# Shaping a nanobody against dihydrofolate reductase

A histidine sits beside a tryptophan on a loop of dihydrofolate reductase from Saprospiraceae. Together with neighbouring loops and hydrophobic side chains from nearby helices, it forms the site this nanobody faces. All structures and binding outcomes here are computed predictions, not measurements.

Target sequence: MTISCIVAMNDGGCIGLNNALPWHLPADLMFFKKHTMGHHLLMGRKCFDSIGRALPGRTNIIVTRNPEFAISDCLIVGSIGEGILRARERGEQELFIIGGGQIYNQSKALWNKLYLTLVGNHGPCDTYFPELSLDRWTLDSREDREPDGKNPLPHSFRIYSKKTAHPG

Starting nanobody: QLQLVESGGGLVQAGGSLRLSCTASGSTIVMGWFRQGPGKEREFVAYILVINGQTYYADSVKGRFTISRDNAKNTLYLQMNSLKSEDTAVYYCAAVKYRYDPDDVWGKGTRVTVSS

Folding the sequences together gives this model.
């Protein structure tokens, strides 16, 4: 099973402000949907709360230590490792880790693939992507976009795979 | 589910002003205005982020148009000053309800006609 990270961040590594994205970029929402549809998503409870609902057409796995937490359309797990095991047992081929900052930091050693959106934006920020050396990663694809009629910010879609000998 | 209702369109002389309103029936995270002129594609006018009030404008309207929002009324405004004939269009309210929602919600639009 491939363990993939998917994230959008600005030049400074900002991924959030006040539990929200500090930009609106419809092209990134379409990129996220395209790659995650039909897959298992693994997220922290704060990330789930910021989304506001279970994402349709995907299996939502929420990591929390609160034994009383329950959402009818979601799988609740006590750890990242448990979430990964649940996805594998259900036959998942590519699990997506979608945040937040603590989940990214705790799981980064496990990632096989990185779906990165770089947003040409600056501004206030309170949540950052963990430091990640790309020395051991191969850039598989890159698509740079200029602002357009719906997307007010320049952005780049990049897909990396880890240099380890994983099939697929 | 989420409904957007625009109002405030009409006929106005060049150099005049008009204020558009859009009321949302529920919570939103982004609200904005688009417009479609005669024989043209729909184009971005302005966005506002609900969480922090940050605004974005198309170059063609900067300095003339102001987007704002009344949180208590869940109502979006577009103040249009120094109107030009090229501002003639149907103006659409748009919103996003949830983070990672791929589908924008659209109003039915309100017509603005700028006469010379």
């Amino acid at each position: 099973m491939t363990i993939s990270c998917i994230v959008a961040m600005n030049d400074g590594g900002c991924i959030g402000l006040n539990n929200a994205l500090p930009w609106h970029l419809p092209a990134d929402l379409m990129f996220f949907k395209k790659h995650t549809m039909g897959h298992h998503l693994l997220m922290g409870r704060k990330c789930f709360d910021s989304i506001g609902r279970a994402l349709p057409g995907r299996t939502n796995i929420i990591v929390t230590r609160n034994p009383e937490f329950a959402i009818s359309d979601c799988l609740i797990v006590g750890s990242i490792g448990e979430g990964i095991l649940r996805a594998r047992e259900r036959g998942e081929q590519e699990l997506f880790i979608i945040g937040g900052g603590q989940i990214y930091n705790q799981s980064k050693a496990l990632w096989n693939k990185l779906y990165l959106t770089l947003v040409g934006n600056h501004g206030p920020c309170d949540t950052y992507f963990p430091e990640l050396s790309l020395d051991r990663w191969t850039l598989d694809s890159r698509e740079d976009r200029e602002p357009d009629g719906k997307n007010p910010l320049p952005h780049s879609f990049r897909i990396y795979s880890k240099k380890t000998a994983h099939p697929g | 589910q989420l409904q957007l209702v625009e109002s405030g369109g009409g006929l106005v002389q060049a150099g005049g002003s008009l204020r558009l309103s859009c009321t949302a029936s529920g919570s939103t995270i982004v609200m904005g205005w688009f417009r479609q002129g005669p024989g043209k594609e729909r184009e971005f006018v302005a966005y506002i982020l609900v969480i922090n009030g940050q605004t974005y404008y198309a170059d063609s309207v900067k300095g003339r148009f102001t987007i704002s929002r009344d949180n208590a009324k869940n109502t979006l405004y577009l103040q249009m000053n120094s109107l030009k004939s090229e501002d003639t269009a149907v103006y659409y309210c748009a919103a996003v309800k949830y983070r990672y929602d791929p589908d924008d919600v659209w109003g039915k639009g309100t017509r603005v006609t700028v006469s010379s």

Numbering runs sequentially along each chain and follows no antibody scheme. Mutations are always in the binder, and each variant is compared with the current lead, initially the starting nanobody.

## CDR3 and the target's helices

What happens with R to Q at position 99, in CDR3? Predicted binding is far stronger, and the mutation is kept. Arginine lies against target L21 and I51 and hydrogen bonds to S50. Glutamine nestles among target A20, L21, S50 and I51 and bonds to the L21 backbone, while binder Y56 and Y100 gain contacts. A shorter, neutral side chain seems to suit this partly hydrophobic spot.

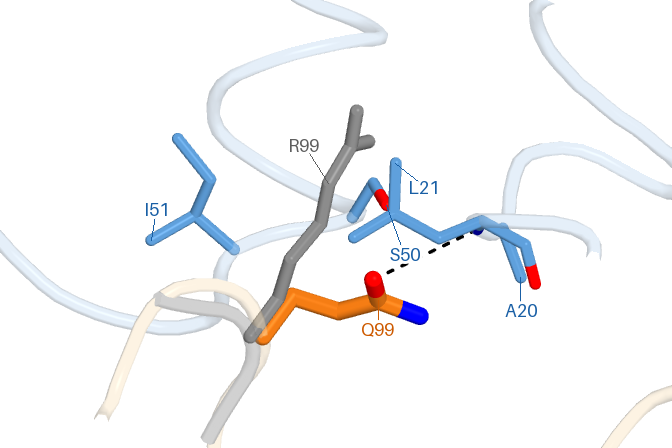
R to Q at position 99, with the old side chain gray, the new one orange, and target A20, L21, S50 and I51 blue. Throughout, dashed lines are the polar contacts of just the one model drawn; some don't hold up in repeat predictions, and the text doesn't count them.

How does D to P at position 101, in the same loop, fare? It ranks far worse. Aspartate forms a salt bridge with target R53, which proline cannot do. The variant has no reliable modelled placement, so the lost charge and a stiffened backbone are only plausible causes.

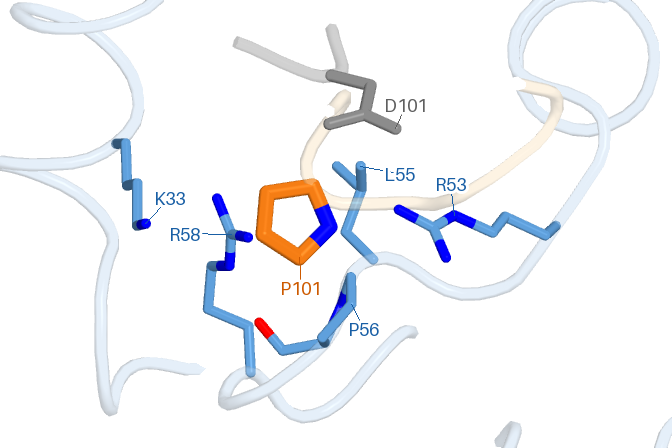
D to P at position 101, overlaid on the earlier design's pose, with target K33, R53, L55, P56 and R58.

And D to S at position 101? Predicted affinity decreases sharply. Serine still reaches target R53, but with a hydrogen bond in place of the salt bridge. Both replacements remove the negative charge, which suggests that polarity alone is insufficient here.

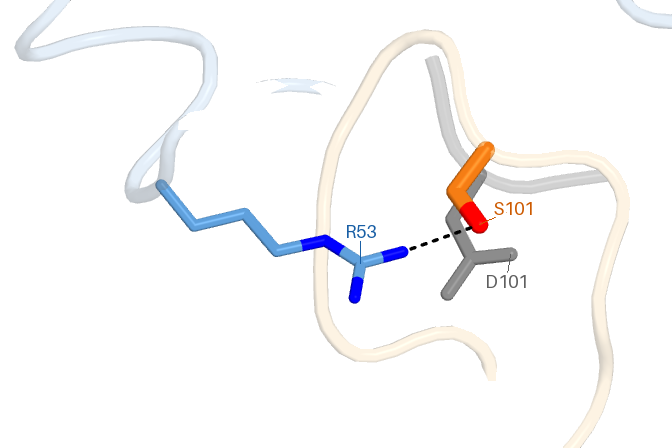
D to S at position 101, beside target R53.

## The histidine loop and the hydrophobic patch

What comes of pairing Y to S at position 47, at the start of CDR2, with Y to F at position 100, in CDR3? This variant is expected to be a far weaker binder. In the current lead, Y47 rests on target H24 and P152 and bonds to the H24 backbone, while Y100 meets target L21, F32 and I51. The new residues cannot be placed with confidence, and neither can be singled out.

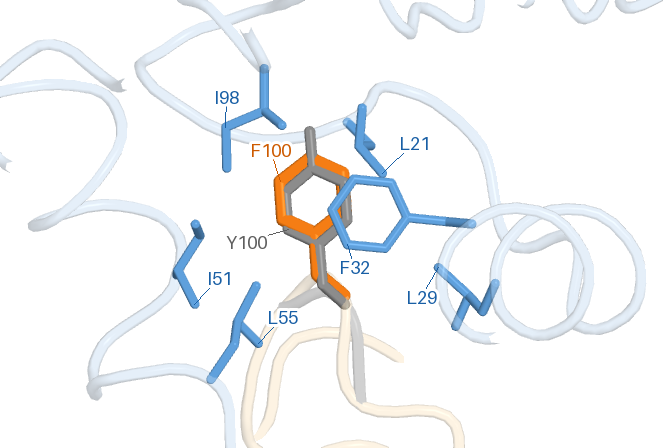
Y to F at position 100, with target L21, L29, F32, I51, L55 and I98.

What about Y to F at position 47 alone? The modelled interface deteriorates greatly. Phenylalanine keeps the ring contacts with target H24 and P152 but has no hydroxyl to offer the H24 backbone. That missing hydrogen bond is the likely cost.

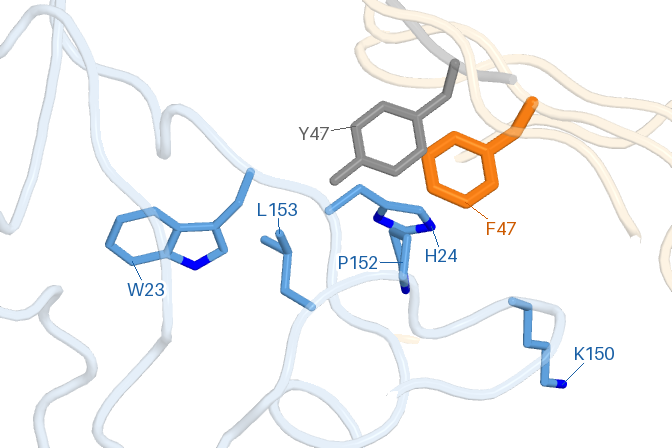
Y to F at position 47, with target W23, H24, K150, P152 and L153.

How does V to Q at position 96, early in CDR3, combine with Y to F at position 100? The pair ranks worse. Glutamine keeps valine's contact with target H24 and adds a hydrogen bond. Phenylalanine stays on target F32 and I51 but trades L21 for L55, and binder N52 and Y56 lose contacts. An added hydrogen bond does not guarantee a gain, though either mutation could be responsible.

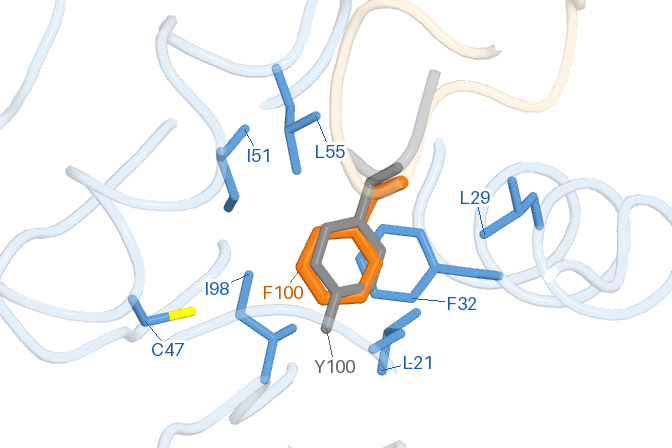
Y to F at position 100, among target residues including L21, F32, I51 and L55.

## Around target L21 and P22

What does Q to P at position 99 do? Predicted binding is far weaker. Proline lacks the amide with which glutamine bonds to the target L21 backbone, and it may distort CDR3. The modelled pose is too uncertain to confirm either explanation.

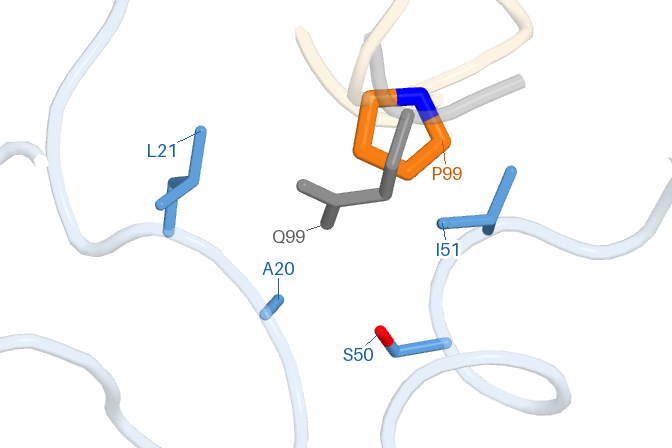
Q to P at position 99, with target A20, L21, S50 and I51.

What if Q to N at position 54, in CDR2, accompanies Q to P at position 99? This variant also ranks far worse than the current lead. Residue 54 only grazes the target before and after. Proline touches just target I51, giving up A20, L21, S50 and the backbone bond, which makes it the likelier cause given its result alone.

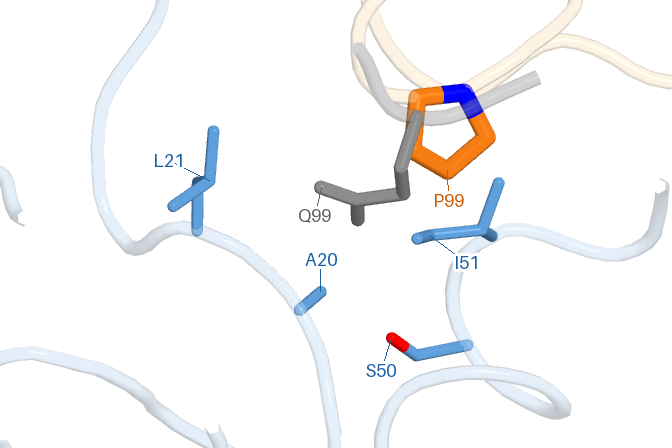
Q to P at position 99 in the paired variant, with target A20, L21, S50 and I51.

And Q to N at position 54 with Q to R at position 99? Predicted affinity decreases. Residue 54 remains at the fringe. Arginine returns to its bond with target S50 in place of the L21 backbone, and binder Y100 loses its contact with target L21. This agrees with the earlier preference for glutamine at 99.

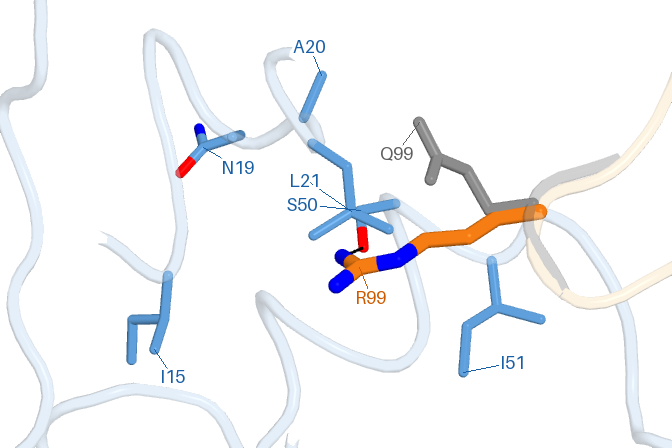
Q to R at position 99, near target A20, L21, S50 and I51.

## Along the loop from target N18 to H24

How does D to Y at position 104, late in CDR3, turn out? The modelled interface improves, and this variant becomes the current lead. Aspartate hardly reaches target H24, whereas tyrosine lies against it, and binder Y100 adds a contact with target L29. An aromatic ring probably gives the histidine a broader surface than a small carboxylate can.

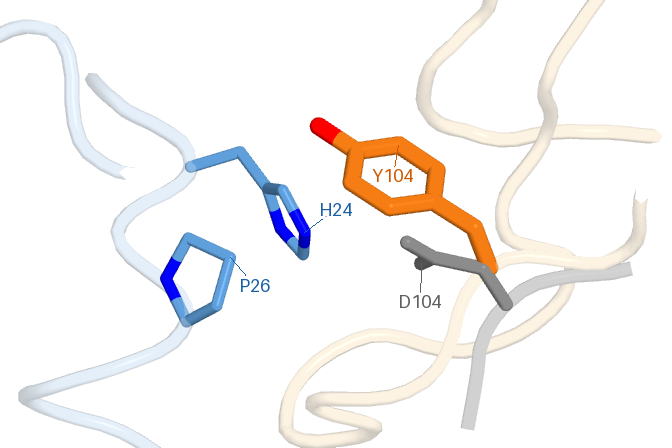
D to Y at position 104, beside target H24 and P26.

What follows from I to G at position 51, in the binder's CDR2? Predicted binding is about the same, and isoleucine stays. Its contact with target A20 disappears in the variant, where glycine merely brushes target N18 and binder N52 settles against that same residue. The side chain may contribute little, or its neighbour may compensate.

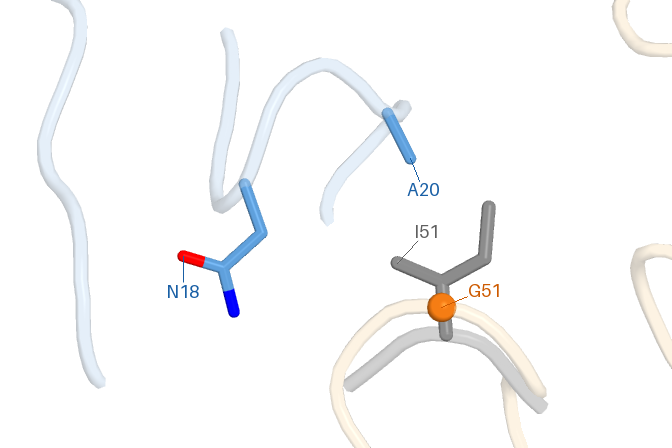
I to G at binder position 51, with target N18 and A20.

What happens with Y to F at both positions 47 and 100? The variant is expected to be a much weaker binder. F47 again lacks the bond to the target H24 backbone, and F100 keeps target L21 and I51 but leaves L29 and F32. Binder Y104 gains contacts while V96 and Q99 lose some. Since the mutation at 47 is already very costly alone, the share due to position 100 is unknown.

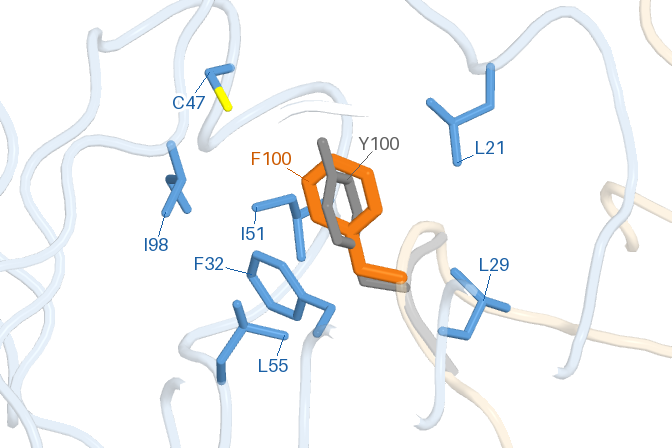
Y to F at position 100, near target L21, L29, F32 and I51.

How about Y to R at position 47? It ranks far worse. Arginine preserves tyrosine's contacts with target H24 and P152, including the backbone bond, and adds a bond to the target K150 backbone. However, binder F44 loses its main-chain bond to target G149, and binder L49 leaves target P22. Position 47 appears to need both a hydrogen bond and a shape that leaves its neighbours undisturbed.

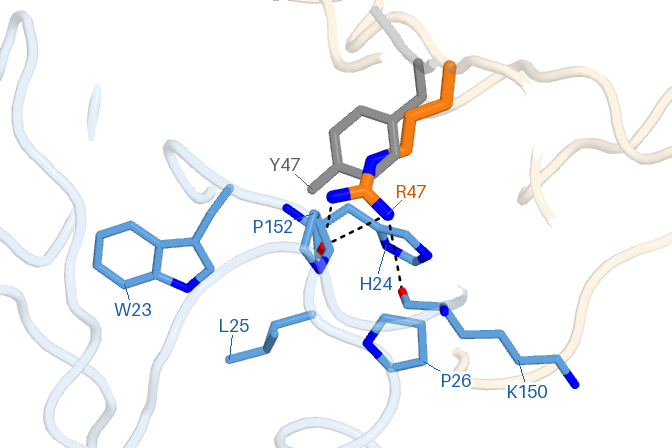
Y to R at position 47, near target W23, H24, K150 and P152.

## CDR2 and the surrounding target loops

What results from I to V at position 29, in CDR1, together with Y to M at position 56, at the end of CDR2? Predicted affinity increases, and both mutations are carried forward. Neither residue at 29 makes a lasting target contact. Tyrosine at 56 touches target W23 and L153 and bonds to N121 and the P22 backbone, whereas methionine lies on target P152 and L153. Binder N52 also gains a bond to the target L21 backbone. A flexible, nonpolar side chain may let CDR2 settle better, but the two mutations are not tested separately.

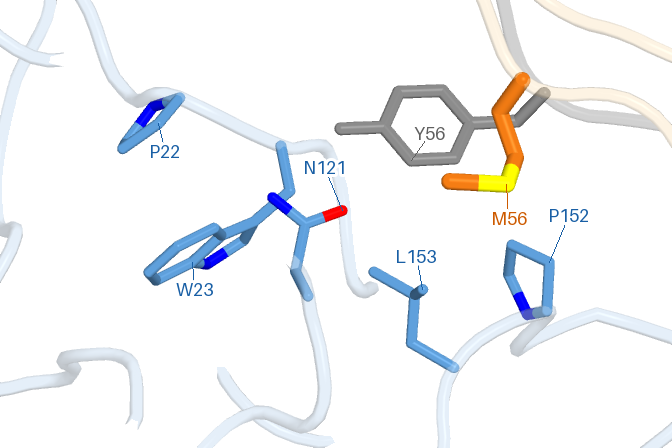
Y to M at position 56, with target P22, W23, N121, P152 and L153.

What does Q to N at position 54 do by itself? The ranking is essentially unchanged, so glutamine remains. In the current lead it rests against target L17 and P124, while the shorter asparagine bonds to the target P22 backbone instead. The two arrangements seem to be of similar value.

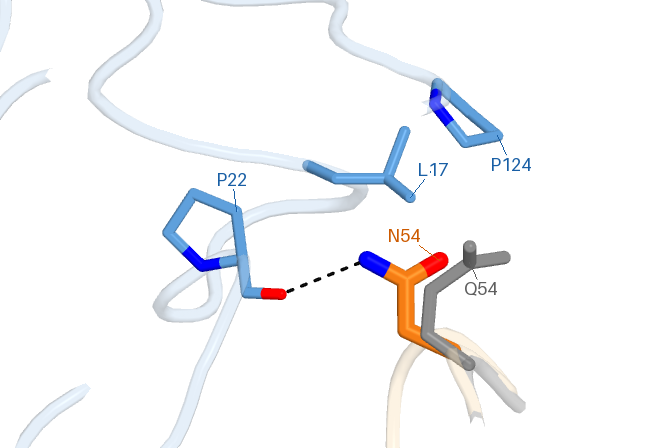
Q to N at position 54, with target L17, P22 and P124.

## The first half of CDR3

How does Y to F at position 98 compare? Predicted affinity holds about level, and the current lead keeps tyrosine. Either ring lies against target G52 and R53. Unlike the hydroxyl at position 47, this one shows no hydrogen bond to the target, which may explain why it is dispensable.

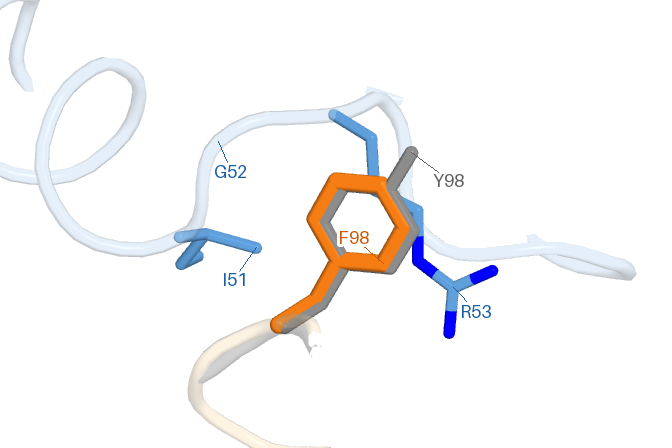
Y to F at position 98, with target I51, G52 and R53.

And V to L at position 96? Predicted binding is weaker, so valine stays. Both side chains touch target H24, so the local contact does not explain the result. The extra bulk may shift the binder: among other rearrangements, its F34 leaves target K150 and its N52 bonds to target N18 instead of the L21 backbone.

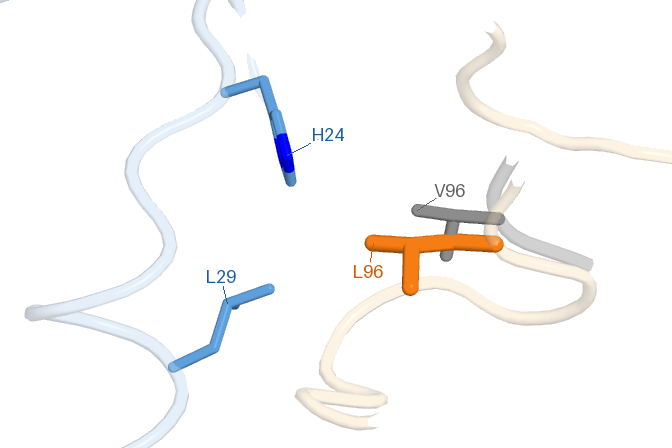
V to L at position 96, with target H24 and L29.

## The whole interface

The best design overall carries I to V at position 29, Y to M at position 56, R to Q at position 99 and D to Y at position 104. It ranks far better than the start, and its interface is predicted with confidence.

Final nanobody: QLQLVESGGGLVQAGGSLRLSCTASGSTVVMGWFRQGPGKEREFVAYILVINGQTMYADSVKGRFTISRDNAKNTLYLQMNSLKSEDTAVYYCAAVKYQYDPDYVWGKGTRVTVSS

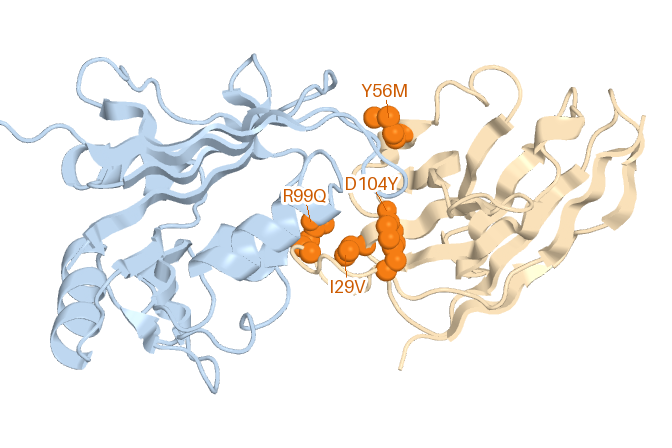
The final complex, with the target pale blue, the binder pale orange and side chains that differ from the start as orange spheres.

The predictions favor a binder that surrounds target H24, using tyrosine at 47 to bond to its backbone, compact valine at 96 and an aromatic ring at 104. Toward target L21 and I51, they favor neutral glutamine at 99. Beside it, tyrosine at 100 covers the hydrophobic patch that includes target L29 and F32, although that position is never changed alone. Aspartate is preferred at 101, even though its salt bridge to target R53 is not among the final design's contacts. Methionine at 56, against target P152 and L153, is favored in combination with valine at 29.

Binder positions 51, 54 and 98 tolerate the replacements tried. The predictions argue against proline at 99 or 101, arginine at 47 or 99, serine at 101, a larger side chain at 96, and removing the hydroxyl at 47.